A nanobody against a clostridial sigma-28 factor

The nanobody covers a mostly helical surface of RNA polymerase sigma-28 factor from Clostridia. Hydrophobic side chains run along this face, bordered by charged residues and the target's N-terminal loop.

The target sequence, possibly a single domain: MKTFPQPLEAEEKQYYLQRLKEGDGQARDILVERNLRLVAHIVKKYQGTGEETEDLISIGTIGLIKAVTTFDSGKGSRLATYAARCVENVILS

The starting nanobody: DVQLVESGGGLVQPGGSLRLSCAASGRTFRKGAMGWFRQAPGKEREFVVAINWRGRTSDAVSLEGRFTISRDNAKNTVYLQINSLRPEDTAVYYCASVYWRDRGGTGEFSMTIYWGQGTLVTVSS

All structures and binding outcomes here come from computation, with no laboratory measurement. Numbering runs sequentially along each chain, rather than following an antibody scheme. Each trial alters the current lead, the best design so far, and substitutions carry forward only when a variant replaces it.

1. Does p.Ala50Leu/p.Arg103Gln tend to improve or spoil binding? Prediction: it tends to spoil it. In CDR2, leucine meets target Ile62 just as alanine does, while CDR3's Gln103 reaches target Met1. Binder Lys31 loses its salt bridge to target Glu54, a possible cost that cannot be assigned to either substitution.

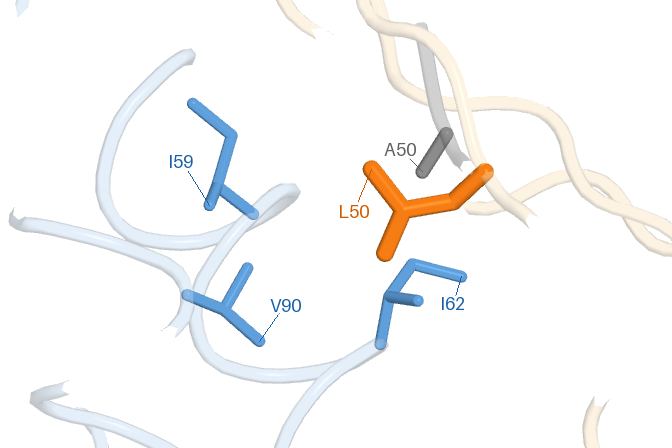
Position 50's p.Ala50Leu near target Ile59, Ile62 and Val90, with the old side chain gray, the new one orange and target residues blue. Only one of the repeated predictions is pictured each time, with dashes for its possible hydrogen bonds; only those that persist from model to model count as bonds in the text.

2. If p.Ser110Arg/p.Ile113Leu were made, would binding suffer? Prediction: no, it would hold steady. In CDR3, a hydrogen bond from position 110 to target Glu33 becomes a salt bridge, while Leu113 keeps target Asp29 and Ile65 but loses Val32. These changes may offset each other, or both may matter little.

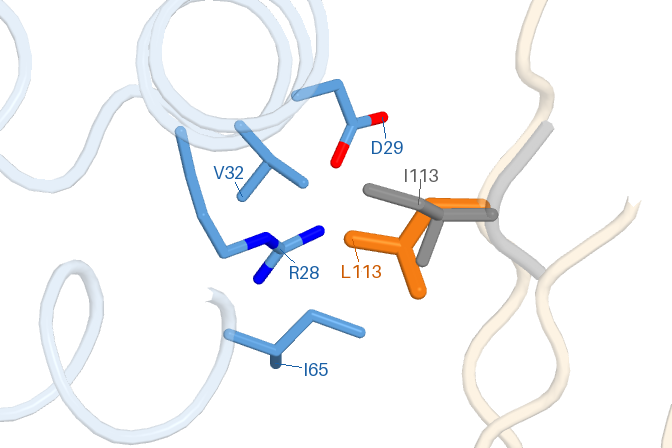
The p.Ile113Leu substitution beside target Asp29, Val32 and Ile65.

3. Is binding stronger or weaker with p.Gly32Leu/p.Ile113Leu? Prediction: weaker. CDR1's Gly32 grazes target Ser58, but leucine finds no lasting partner, and Leu113 again loses target Val32. Since Leu113 also appears in the previous, neutral pair, suspicion leans toward position 32.

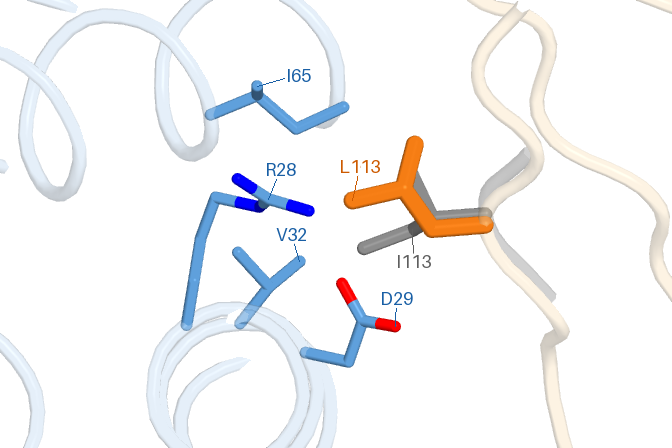
The p.Ile113Leu substitution with target Arg28, Asp29, Val32 and Ile65.

4. Is p.Gly32Ser worth pursuing for binding? Prediction: no, it binds worse. Even serine gives up the light touch on target Ser58, and binder Lys31 and Met111 lose packing against target Glu54 and Thr61, respectively. CDR1 may need glycine's small size or backbone freedom here.

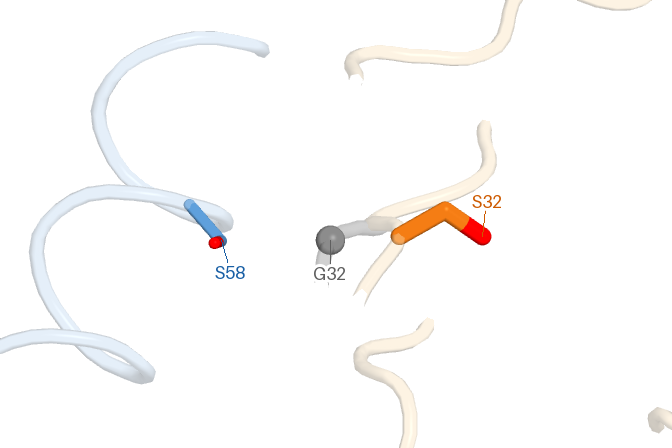
The p.Gly32Ser substitution near target Ser58.

5. Does p.Asn52Tyr/p.Arg103Tyr help or harm binding? Prediction: it helps, and this becomes the current lead. CDR2's Asn52 touches target Ile59 and hydrogen-bonds to the Asp55 backbone; tyrosine trades that bond for broader coverage of target Ser58, Ile59 and Ile62. A ring suits this hydrophobic patch, and Tyr103 has no stable contact, so position 52 is the likelier contributor, though it is not tested alone.

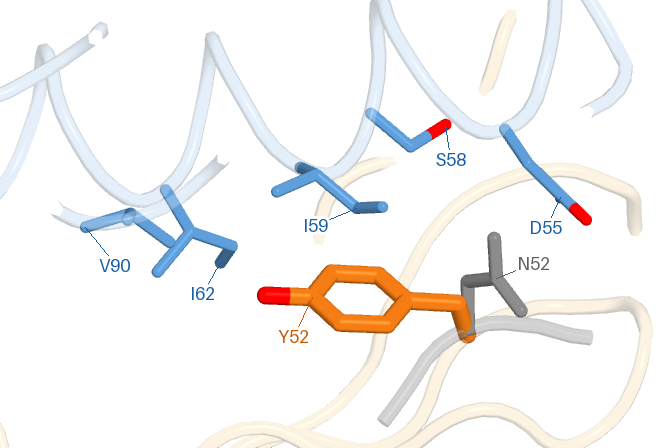
The p.Asn52Tyr substitution among target Asp55, Ser58, Ile59 and Ile62.

6. Would binding suffer with p.Gly107Arg/p.Phe109Pro? Prediction: yes, it would. Both original CDR3 residues form backbone hydrogen bonds with target Thr3, and both replacements lose them. Proline lacks an amide hydrogen and arginine is less flexible in its backbone than glycine, so either could disturb this pairing.

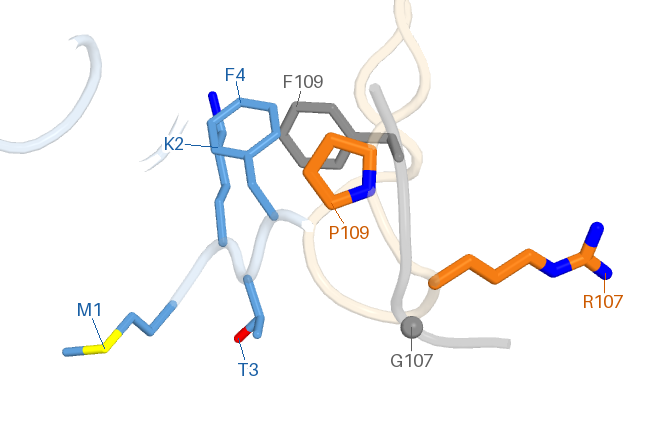
The p.Gly107Arg/p.Phe109Pro pair beside target Met1 through Phe4.

7. Stronger or weaker: how does p.Gly32Thr/p.Tyr52Phe bind? Prediction: much weaker. Without the hydroxyl, the ring at 52 keeps target Ile59 but loses Ser58 and Ile62, while Thr32 makes no lasting contact. Replacing Gly32 is already unfavorable in trial 4, so the hydroxyl's own value remains uncertain.

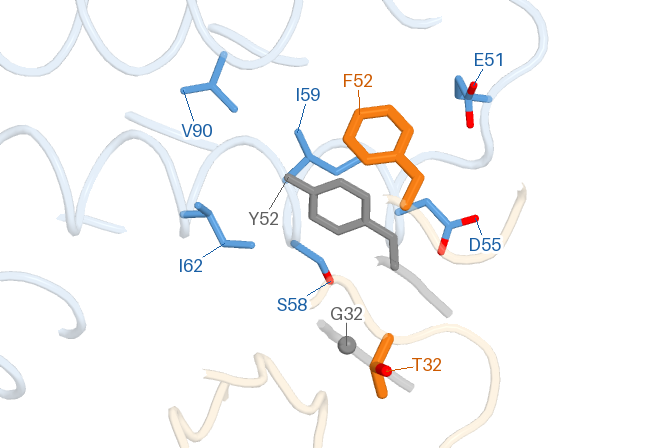
The p.Gly32Thr/p.Tyr52Phe pair with target Ser58, Ile59 and Ile62.

8. Does p.Trp100Gln merit pursuit? Prediction: not for binding, which is essentially unchanged. CDR3's tryptophan rests against target Phe4, Glu54 and Ile57, whereas glutamine only brushes target Lys2. The contacts do not explain why losing so much packing costs so little.

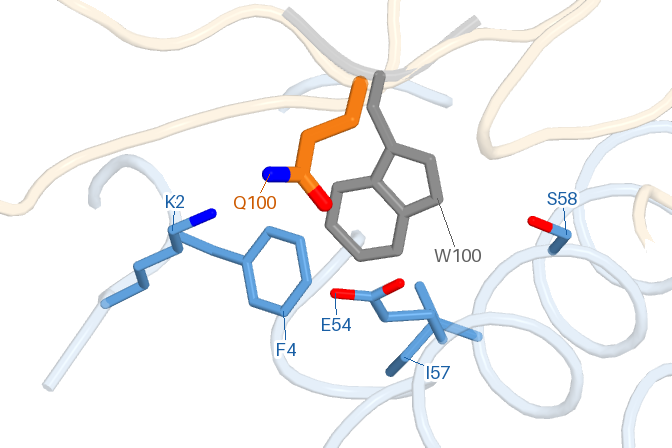
The p.Trp100Gln substitution near target Lys2, Phe4, Glu54 and Ile57.

9. Is p.Asp102Trp likely to improve binding or spoil it? Prediction: it spoils it badly. CDR3's Asp102 has no regular partner, while tryptophan reaches target Lys2 and Phe4. However, binder Trp100 loses target Phe4 and binder Met111 loses target Ser58, suggesting that the bulky ring rearranges the loop.

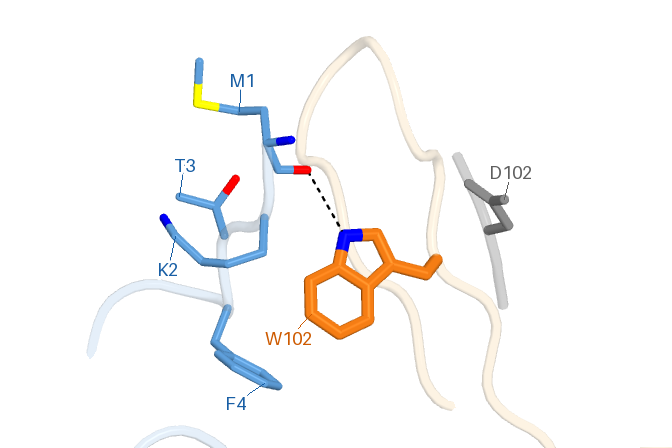
The p.Asp102Trp substitution beside target Lys2 and Phe4.

10. If p.Glu108Met were made, would binding suffer? Prediction: no, it would improve, giving a new lead. CDR3's glutamate only skims target Lys2, Thr3 and Pro5, whereas methionine settles against Pro5. An uncharged, flexible side chain plausibly suits that nonpolar ring better.

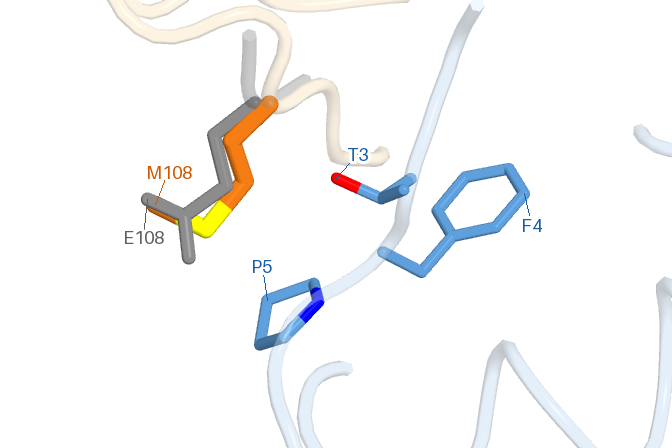
The p.Glu108Met substitution beside target Thr3, Phe4 and Pro5.

11. Which word fits p.Gly107Val/p.Phe109Glu binding, stronger or weaker? Prediction: weaker, by a wide margin. The backbone bonds to target Thr3 vanish, along with position 109's packing against target Lys2, and binder Met108 and Ser110 leave target Pro5. As in trial 6, CDR3 seems to lose its hold on the N-terminal loop.

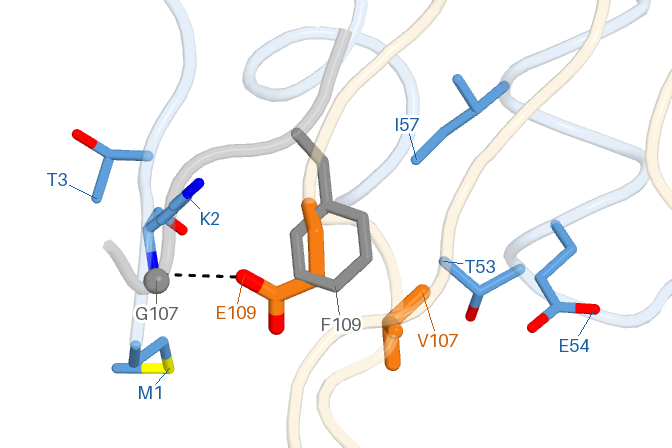
The p.Gly107Val/p.Phe109Glu pair with target Lys2, Thr3, Glu54 and Ile57.

12. Is p.Phe29Tyr/p.Phe109Tyr worth pursuing? Prediction: yes, it binds better and takes over as lead. CDR1's position 29 has no sustained contact either way, and Tyr109 preserves phenylalanine's contacts with target Lys2 and Thr3. Binder Trp100 gains a hydrogen bond to the target Glu54 backbone, while binder Met108 loses target Pro5. The benefit may be indirect, and its source is unclear.

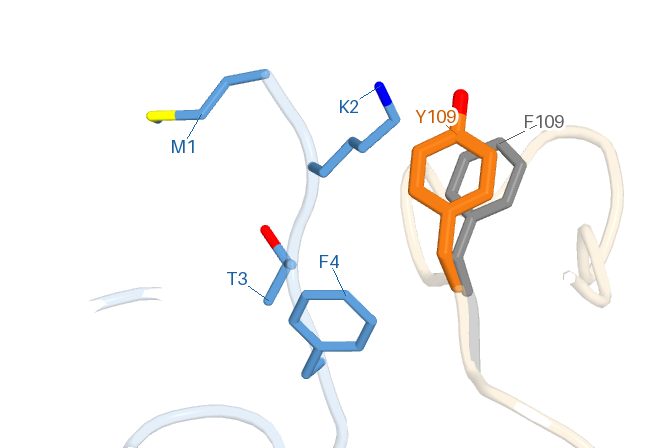
The p.Phe109Tyr substitution beside target Lys2, Thr3 and Phe4.

13. Does p.Tyr109Ala tend to improve or spoil binding? Prediction: it seems to do neither. Alanine still touches target Lys2 and keeps the backbone bond to target Thr3. The main chain here probably matters more than the ring, although a new salt bridge from binder Asp102 to target Lys2 may compensate.

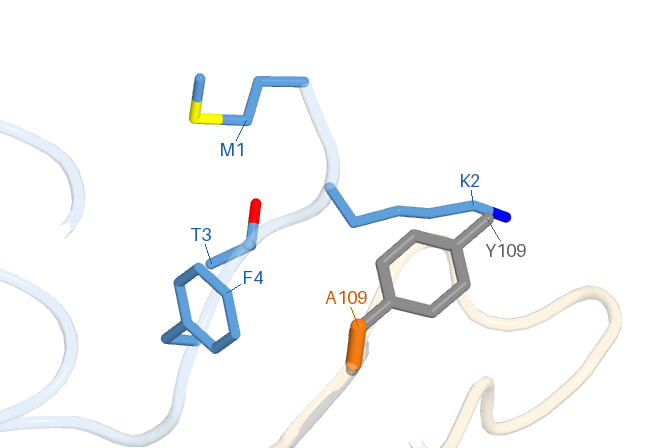
The p.Tyr109Ala substitution beside target Lys2, Thr3 and Phe4.

14. Would p.Arg54His/p.Arg56His make binding suffer? Prediction: yes. In CDR2, His54 retains target Glu52 and Asp55 and adds hydrogen bonds to the latter. His56 keeps target Ile59 but loses arginine's salt bridge to target Glu51 and its bonds to the Val90, Ile91 and Ser93 backbone. Shorter, mostly neutral histidine probably cannot span those sites.

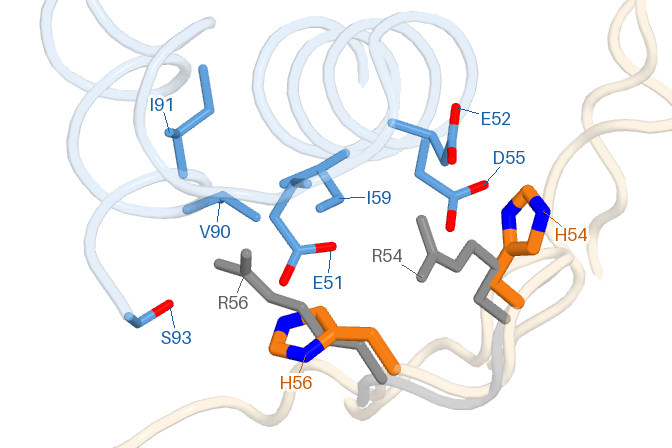
The p.Arg54His/p.Arg56His pair with target Glu51, Asp55, Val90, Ile91 and Ser93.

15. Does p.Ser110Leu/p.Ile113Trp bind more strongly or more weakly? Prediction: far more weakly. The model cannot place this variant reliably, so its contacts are unknown. Leucine cannot reproduce Ser110's hydrogen bond to target Glu33, and tryptophan may overcrowd Ile113's place beside target Val32 and Ile65.

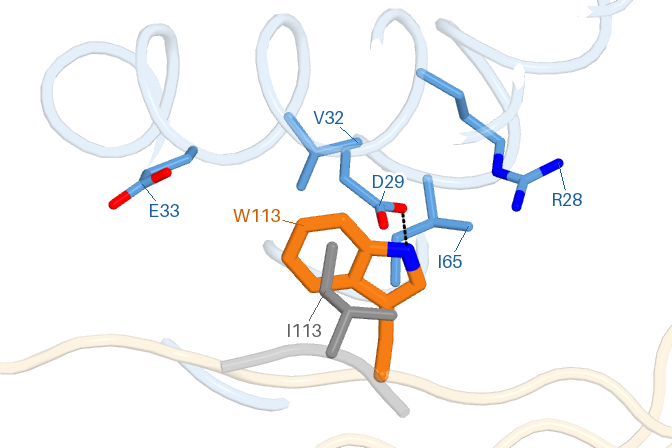
The p.Ile113Trp substitution near target Asp29, Val32 and Ile65.

16. Is p.Tyr52Arg/p.Trp100Leu worth taking further? Prediction: no, it binds worse. Arg52 gains a salt bridge to target Glu51 but abandons target Ser58 and Ile62, and Leu100 merely grazes target Ile57. Binder Lys31 also loses target Glu54. Because glutamine is tolerated at 100 in an earlier lead, losing Tyr52 is the likelier cause.

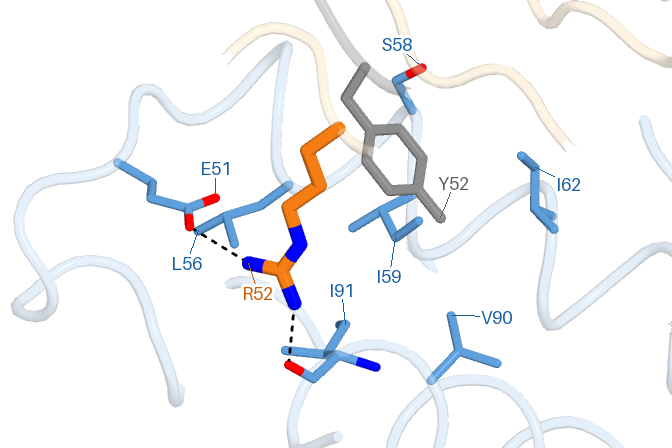
The p.Tyr52Arg substitution with target Glu51, Ser58, Ile59 and Ile62.

17. Does p.Tyr52Gly/p.Ile113Val help or harm binding? Prediction: it harms it severely. Glycine leaves only faint contact with target Asp55 and Ile59, and valine keeps target Ile65 but loses Asp29 and Val32. Shrinking both residues probably leaves hydrophobic surface poorly covered.

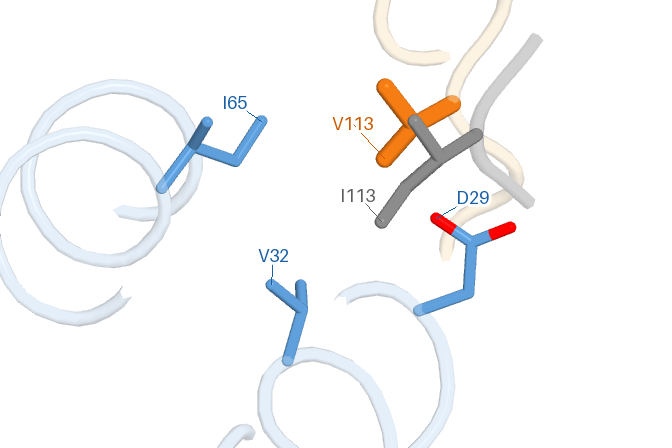
The p.Ile113Val substitution near target Asp29, Val32 and Ile65.

The best design overall comes from trial 12 and carries p.Phe29Tyr/p.Asn52Tyr/p.Arg103Tyr/p.Glu108Met/p.Phe109Tyr. It is predicted to bind far better than the start, with a confidently modelled interface.

The final sequence: DVQLVESGGGLVQPGGSLRLSCAASGRTYRKGAMGWFRQAPGKEREFVVAIYWRGRTSDAVSLEGRFTISRDNAKNTVYLQINSLRPEDTAVYYCASVYWRDYGGTGMYSMTIYWGQGTLVTVSS

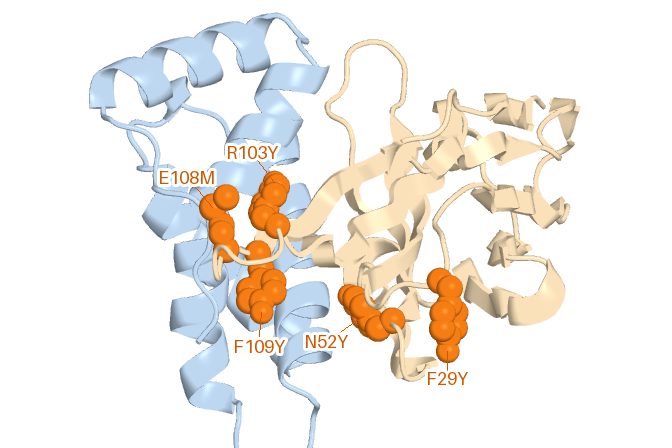
The final complex, with the target pale blue, the binder pale orange and side chains that differ from the start as orange spheres.

So what does this target want? The predictions favor hydrophobic coverage of its helices: binder Tyr52 over target Ile59 and Ile62, and a medium-sized residue such as Ile113 beside target Val32 and Ile65. Binder Phe37, Phe47, Met111 and Trp115 extend that coverage, though none is varied here. At the acidic edge, the models favor long, positive side chains, with binder Arg56 reaching target Glu51 and Lys31 reaching target Glu54.

Along the N-terminal loop, the predictions favor backbone pairing of binder positions 107 and 109 with target Thr3, methionine over glutamate at 108, and a polar residue at 110 facing target Glu33. The rings at binder positions 100 and 109 each appear dispensable. The changes to avoid, on these computed results, are replacing Gly32, putting tryptophan at 102, and the paired substitutions that remove Tyr52 or Arg56, break the Thr3 pairing, or put bulky hydrophobic residues at 110 and 113.